Side-Chain Replacements in a Nanobody Against YoeB

The target is the bacterial mRNA interferase YoeB: MTVVVYVHYTSDFRRAYRKLPRNIQDAVDKKDKLFRGNPHHPGLKTHKLHKPLKGLWSFWVTRDYRVLFEFIKDGAVFYDVGTHDIYS

The starting nanobody, numbered sequentially along its chain, is: QVQLVESGGGPVEAGGSLRLSCAASGRTDSIYAMAWFRQAPGKEREFLSVLIRGVRGASIADSVKGRFTMSRDPAKITVYLQMNGLKPEDTAVYYCAASSTRRLSLLTSGKGYDDWGQGTQVTVSS

Backbone model:
């Protein structure tokens, strides 16, 4: 999928986003736009998670922050955002 | 603090099926993930499956993929493990566990789980 038509933000994602520092919120907003144009854009470093978590993906917001998501037909679902230590 | 109670275990013949249940109570709003593990006599505890809050489907260990599925009851804080095609080597105590951690790498090991049920015995006869 080279263009994402729809992104659904779960209530858990929205809650996590609200707790982020403002500069990180701004970075998420910029990466969301990039993701919608091309979810595999090199600047996102989009990556599948390990085998037991098959179907789940993450992309980089910054060196330290990640978004947890899943692809769906014609879009994606963003489940959570947080520091790299949370997702490593 | 979360209390977990497993049920649905028991004896079953090889090739048979069982559905395990795990009911959560207490501070269930803190739960980020719920998982199933098992432990056979003399063996290490084995990760089977996990459901992460808000995520639509469960993640399943390769060792039981195609035979076991995990689901949840959205009306109750209850998760299920449907076990089909049971084999004698599936004989073990099955544990439900709950975690408040968002560290995904910990969710496939026992170290990531704060609260555990007492376990339910599954015994598969040949």
């Amino acid at each position: 999928m080279t263009v994402v038509v729809y992104v659904h933000y779960t209530s858990d994602f929205r809650r996590a986003y609200r707790k982020l520092p403002r500069n990180i919120q701004d970075a998420v907003d910029k990466k969301d736009k990039l993701f919608r144009g091309n979810p595999h854009h090199p600047g996102l470093k989009t990556h599948k998670l390990h085998k037991p978590l098959k179907g789940l993906w993450s992309f980089w917001v910054t060196r330290d922050y990640r978004v947890l998501f899943e692809f769906i037909k014609d879009g994606a679902v963003f489940y959570d955002v947080g520091t790299h230590d949370i997702y490593s | 603090q979360v209390q977990l109670v497993e049920s649905g275990g028991g004896p079953v013949e090889a090739g048979g099926s069982l559905r395990l249940s795990c009911a959560a109570s207490g501070r269930t709003d803190s739960i980020y993930a719920m998982a199933w593990f098992r432990q056979a006599p003399g063996k290490e505890r084995e990760f089977l499956s996990v459901l992460i809050r808000g995520v639509r489907g469960a993640s399943i260990a390769d060792s039981v993929k195609g035979r076991f599925t995990m689901s949840r009851d959205p009306a109750k804080i209850t998760v299920y493990l449907q076990m089909n095609g049971l084999k004698p080597e599936d004989t073990a105590v099955y544990y439900c566990a709950a975690s408040s951690t968002r560290r995904l790498s910990l969710l496939t090991s026992g170290k990531g789980y704060d609260d555990w049920g007492q376990g339910t015995q599954v015994t598969v006869s040949s």

All structures and effects described here are computed predictions of the binding interface, not measurements.

Round 1 makes the replacement V50Q in the nanobody's CDR2, where the valine only grazes target L53. The change is predicted to be strongly deleterious, and the variant has no reliable docked position. So slight a contact does not explain the loss, although a longer, polar side chain may disturb the nanobody's own packing.

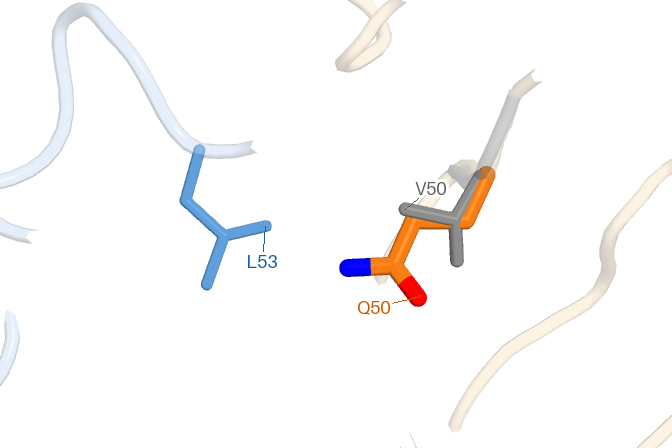
V50Q is overlaid on the earlier pose near target L53, with the old side chain gray, the new one orange and the target's residues blue. Throughout, dashed lines are the polar contacts of just the one model drawn; the discussion ignores those that don't recur across predictions.

Round 2 tests L104F in CDR3. The leucine rests against target L53, L68 and Y87 and shares a backbone hydrogen bond with target I86. Phenylalanine is expected to reduce affinity, and the complex cannot be modelled with confidence. Extra hydrophobic bulk alone does not seem to suit this site, and the starting design remains the parent sequence.

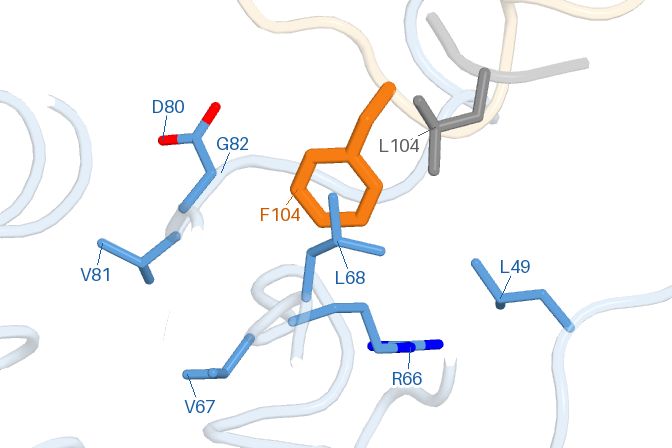
L104F is shown with target residues including L49, L68 and D80.

Round 3 combines S59R in CDR2 with L104Y and S105L in CDR3. S59 touches target L53 and hydrogen-bonds to the backbone of target P52, L104 sits among the hydrophobic residues just described, and S105 bonds to the backbone of target S88. Together the replacements are predicted to boost binding, and they enter the parent sequence. R59 lies against target L53 and L56 and forms a salt bridge with target E70, while L105 meets target Y87. Y104 contacts target L68 and I86, keeps the backbone bond and adds a hydrogen bond to target D80. Nanobody Y32 loses its own bond to D80, and R103 leaves target I86. The hydroxyl may be why tyrosine is accommodated where phenylalanine is not, but the gain belongs to all three changes jointly.

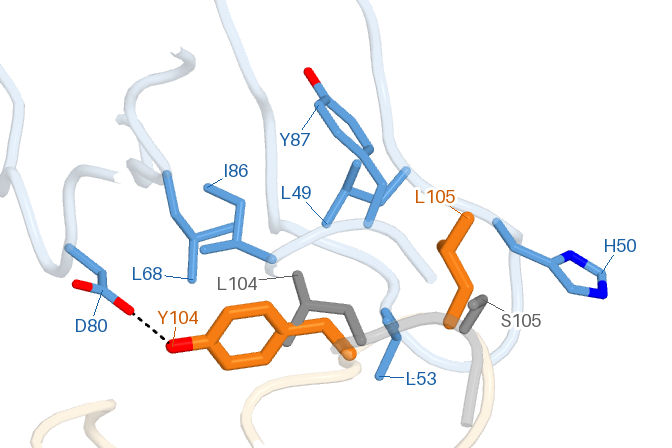
L104Y and S105L are shown with target residues including L68, D80, I86 and Y87.

Round 4 alters three consecutive CDR2 residues with G54E, V55I and R56P. G54 lightly brushes target T10, D12 and Y79, V55 leans on target Y79, and R56 pairs with target E70. The set is expected to enhance affinity and is carried forward. E54 hydrogen-bonds to target T10 and to the backbone of target S11 and D12, despite the like charge on D12. I55 spans target L56 and Y79, and P56 also rests on Y79. R59 picks up target P52 and Y104 picks up target L53, while both salt bridges to E70 disappear. The new bonds and packing apparently outweigh these lost ion pairs. A carboxylate is well suited to accepting hydrogen bonds from exposed backbone amides at the start of a helix, and proline may steady the loop.

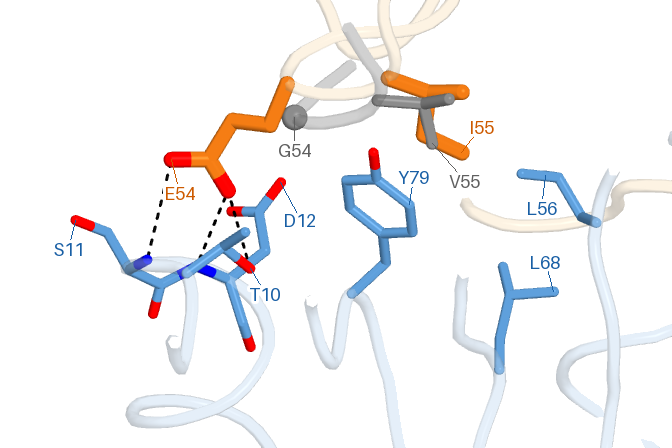
G54E and V55I are shown with target T10, S11, D12, L56, L68 and Y79.

Round 5 introduces R53N and R59W in CDR2 and L106S in CDR3. R53 forms a salt bridge with target D12, though it lies near the positive target R15. R59 now contacts target P52 and L56 and bonds to the backbone of target K54, while L106 has no lasting contact. This variant is predicted to be deleterious and is dropped. N53 hydrogen-bonds to D12, W59 lies against target K51, P52 and K54, and both S106 and L105 bond to the backbone of target S88. However, the R53 salt bridge is gone, as is one between framework D62 and target K51. The added contacts may be too little to replace them.

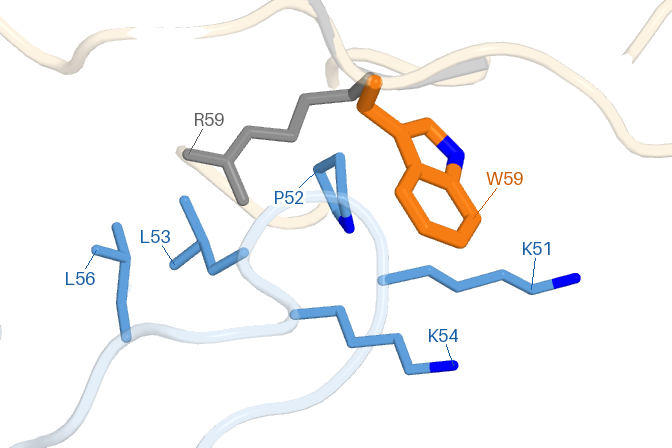
R59W is shown with target K51, P52, L53, K54 and L56.

Round 6 brings R53F, P56G and Y104E. In the parent sequence R53 pairs with target D12, P56 rests on target Y79, and Y104 nestles among target L53, L68, I86 and Y87 while bonding to target D80. Binding is predicted to diminish sharply, with no dependable model of the complex. A glutamate placed among hydrophobic groups and beside an aspartate is a plausible cause, but the removed arginine and a looser loop could also contribute.

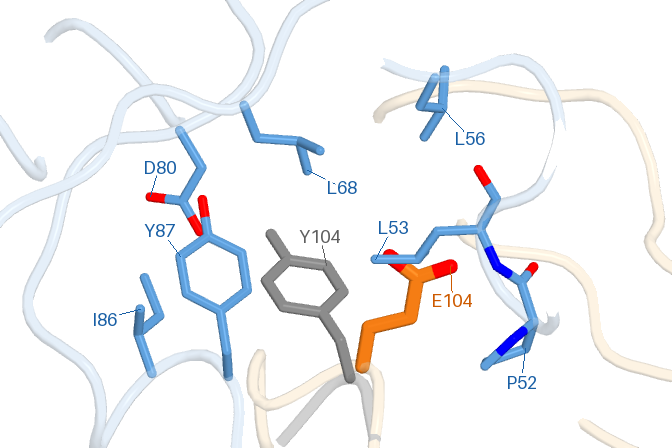
Y104E is overlaid on the earlier pose with target residues including L53, L68, D80 and I86.

Round 7 makes the single replacement S30G in CDR1, at a serine with no persistent target contact. It is predicted to be beneficial and joins the parent sequence. The glycine makes no steady contact either, so the interface offers no direct explanation. Its backbone freedom might help the loop settle.

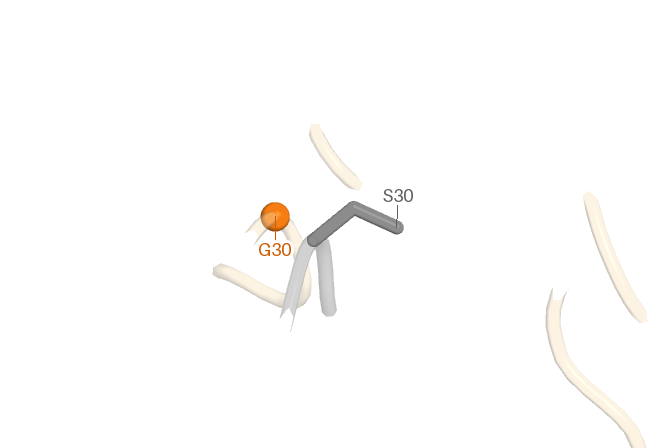
S30G is shown with no target residue close enough to draw.

Round 8 pairs V50I in CDR2 with S99G and T108V in CDR3. Of the original residues only T108 holds a steady contact, against target P52. Affinity is expected to fall steeply, and no convincing binding mode emerges. The contacts do not identify a cause, though this result and V50Q are both consistent with little room for a larger residue at position 50.

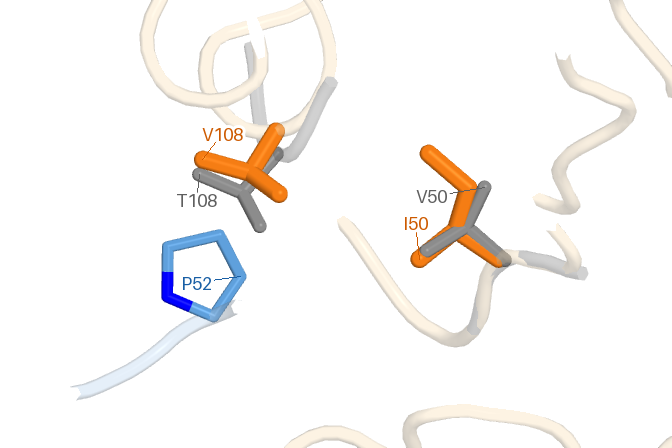
T108V and V50I are overlaid on the earlier pose near target P52.

Round 9 tries I55L, P56T and T108I. I55 contacts target L56 and Y79, P56 shares Y79, and T108 touches target P52. The combination is predicted to be highly deleterious, leaving the nanobody's placement uncertain. Although the new side chains are largely nonpolar, their different shapes or the loss of the proline's rigidity may spoil the fit.

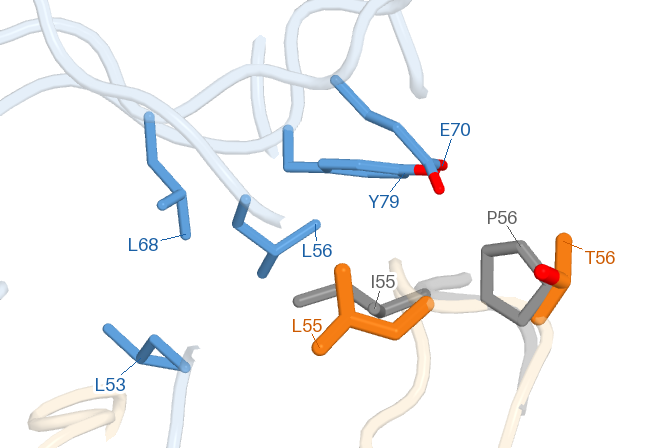
I55L and P56T are overlaid on the earlier pose with target L53, L56, L68, E70 and Y79.

Round 10 consists of R59S, L105R and G110P. R59 engages target P52, K54 and L56, L105 lies against target P52, Y87 and S88, and G110 in CDR3 has no regular partner. These replacements are expected to reduce affinity. S59 retains only P52, R105 contacts Y87 and bonds to its backbone, and P110 makes no steady contact. Nanobody I60 gains a backbone hydrogen bond to target K51, but this probably cannot offset the reduced coverage of the target's loop.

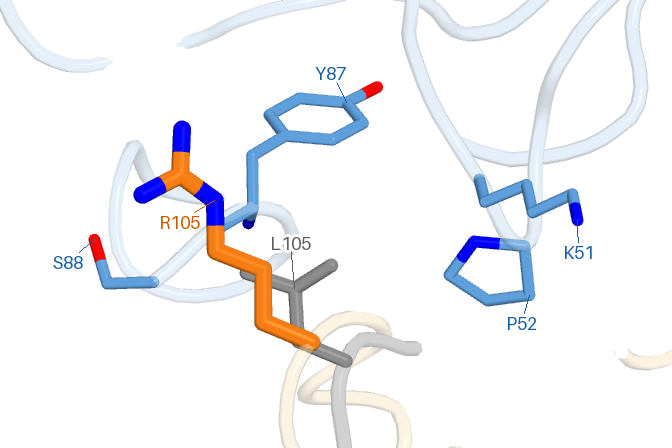
L105R is shown with target K51, P52, Y87 and S88.

Round 11 changes a stretch of CDR3 through R103L, Y104L and L105N. R103 only skims target D85 and S88. Y104 contacts target L53, L68 and I86 and bonds to target D80, and L105 covers target P52, Y87 and S88. A large loss of binding is predicted. L103 just reaches D85, L104 keeps only L53 and L68, and N105 has no stable contact. The likely cost is a weaker hold on D80 and the target's C-terminal residues.

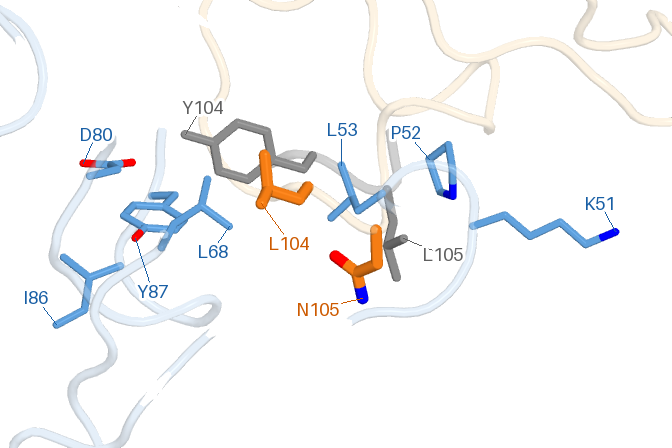
Y104L and L105N are shown with target residues including L53, L68, D80, I86 and Y87.

Round 12 takes G110P alone, replacing a glycine that has no steady target contact. The effect is predicted to be neutral, and the parent sequence is retained. The proline likewise finds no partner, which suggests that the loss in round 10 comes from R59S, L105R or both.

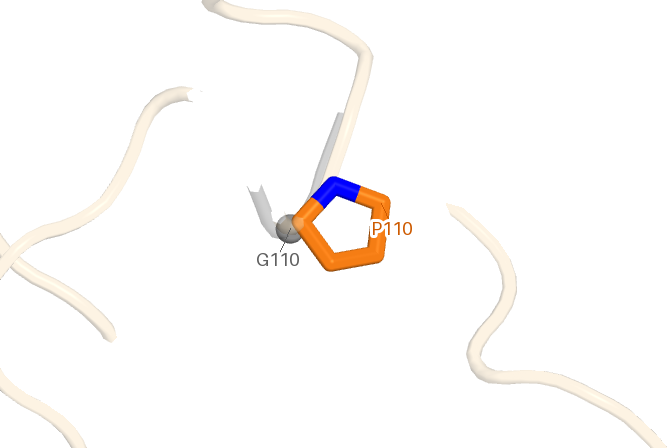
G110P is shown with no target residue within drawing range.

Round 13 applies P56I, R59W and L105W, at residues that respectively contact target Y79, the target loop from P52 to L56, and target P52, Y87 and S88. The trio is expected to reduce affinity greatly, and the docking becomes unreliable. Two bulky indole rings may crowd the region around P52, and the loss of the proline may add to the problem.

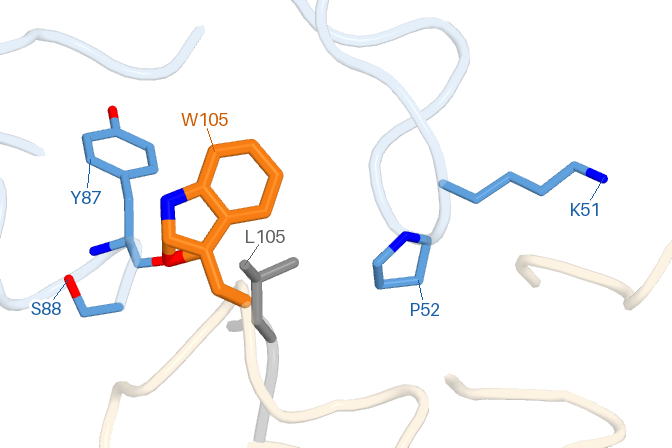
L105W is shown with target K51, P52, Y87 and S88.

Round 14 joins Y32R in CDR1 to L105G and L106I. Y32 touches target D12, L105 contacts target P52, Y87 and S88, and L106 has no consistent partner. The net effect is predicted to be neutral, so the parent sequence stands. R32 forms salt bridges with target D12 and D80, whereas G105 and I106 only brush the target. New charge pairing may balance the lost leucine packing, though neither effect is tested separately.

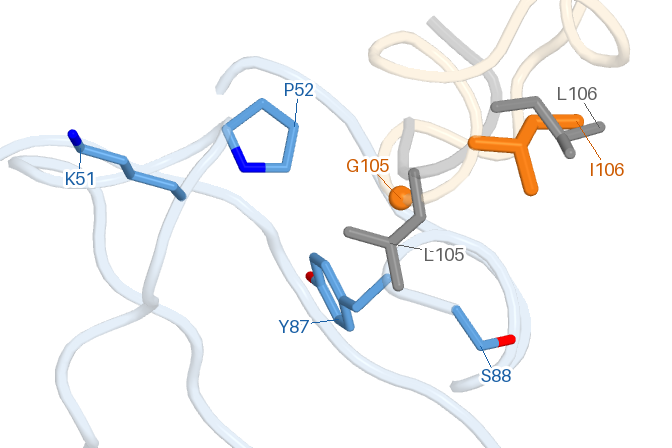
L105G and L106I are shown with target K51, P52, Y87 and S88.

Round 15 makes I55P, R59E and R102K. I55 rests on target L56 and Y79, and R59 engages target P52, K54 and L56. In CDR3, R102 forms a salt bridge with target D80 and bonds to the backbone of target V81. The variant is predicted to be severely deleterious and yields no trustworthy complex. Lysine keeps the charge but may not reproduce arginine's spread of hydrogen bonds. A second proline in CDR2 and the charge reversal at position 59 are also possible causes.

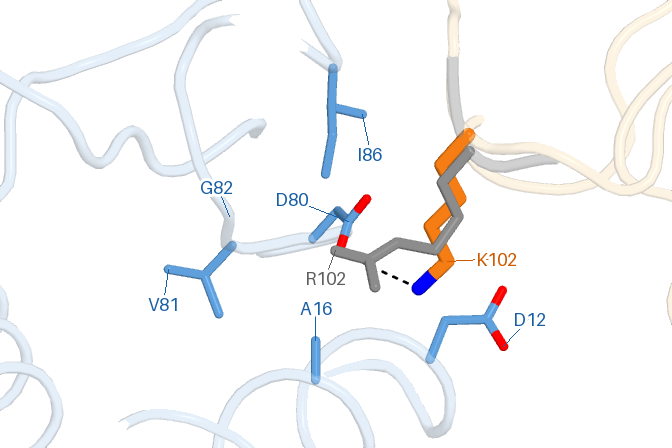
R102K is shown with target residues including D12, D80, V81 and I86.

Round 16 tests P56S, R102S and R103N. P56 contacts target Y79, R102 holds target D80 and V81, and R103 lightly touches target D85 and S88. Predicted binding diminishes markedly, and the model settles on no clear arrangement. Serine is too short and lacks the charge to replace R102, which may account for part of the loss, but the three effects cannot be separated.

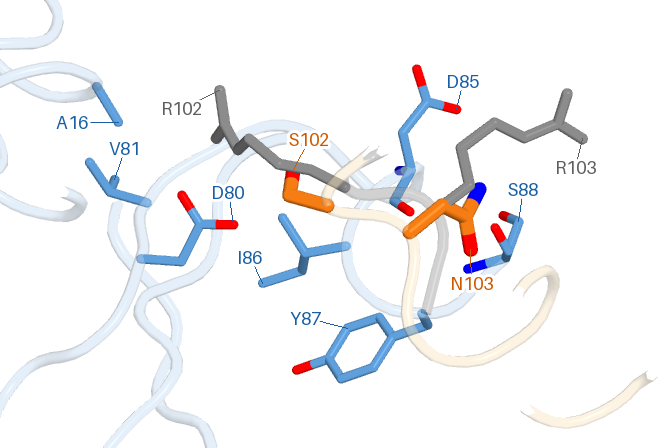
R102S and R103N are overlaid on the earlier pose with target residues including D80, V81, D85 and S88.

The best design is the parent sequence established in round 7, carrying S30G, G54E, V55I, R56P, S59R, L104Y and S105L. It is predicted to bind far better than the starting nanobody, with moderate confidence in the modelled interface.

Its sequence is: QVQLVESGGGPVEAGGSLRLSCAASGRTDGIYAMAWFRQAPGKEREFLSVLIREIPGARIADSVKGRFTMSRDPAKITVYLQMNGLKPEDTAVYYCAASSTRRYLLLTSGKGYDDWGQGTQVTVSS

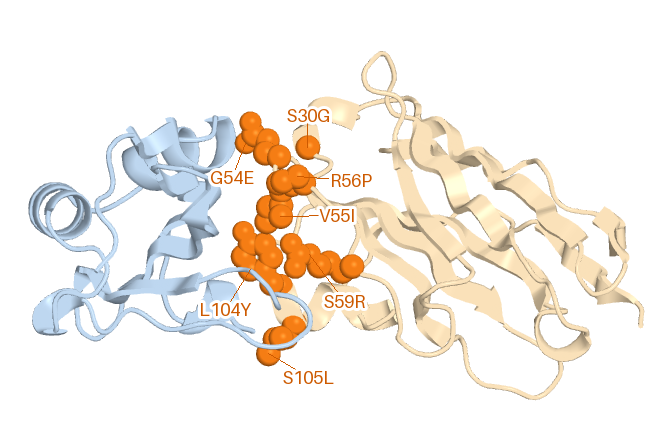
The final complex shows the target in pale blue and the nanobody in pale orange, with side chains that differ from the start as orange spheres.

Against YoeB, the predictions favor hydrophobic packing bordered by well-placed polar groups. In CDR3, they favor a tyrosine at 104 that contacts target L53, L68 and I86 while bonding to target D80, and an arginine at 102 that pairs with D80. Leucine at 105 covers target P52 and Y87, although glycine is tolerated there alongside Y32R and L106I. In CDR2, they favor arginine at 53 for target D12, glutamate at 54 for target T10 to D12, isoleucine and proline at 55 and 56 against target Y79, and arginine at 59 along the target's P52 to L56 loop. Framework D62 pairs with target K51 and T108 rests on target P52, while glycine is preferred at 30 without a steady contact.

The predictions disfavor glutamine at 50 and phenylalanine at 104, each tested alone. They also weigh against variants that replace P56, R102 or T108, put an acid at 104, or put tryptophan at 59 or 105, although that evidence comes only from combined replacements.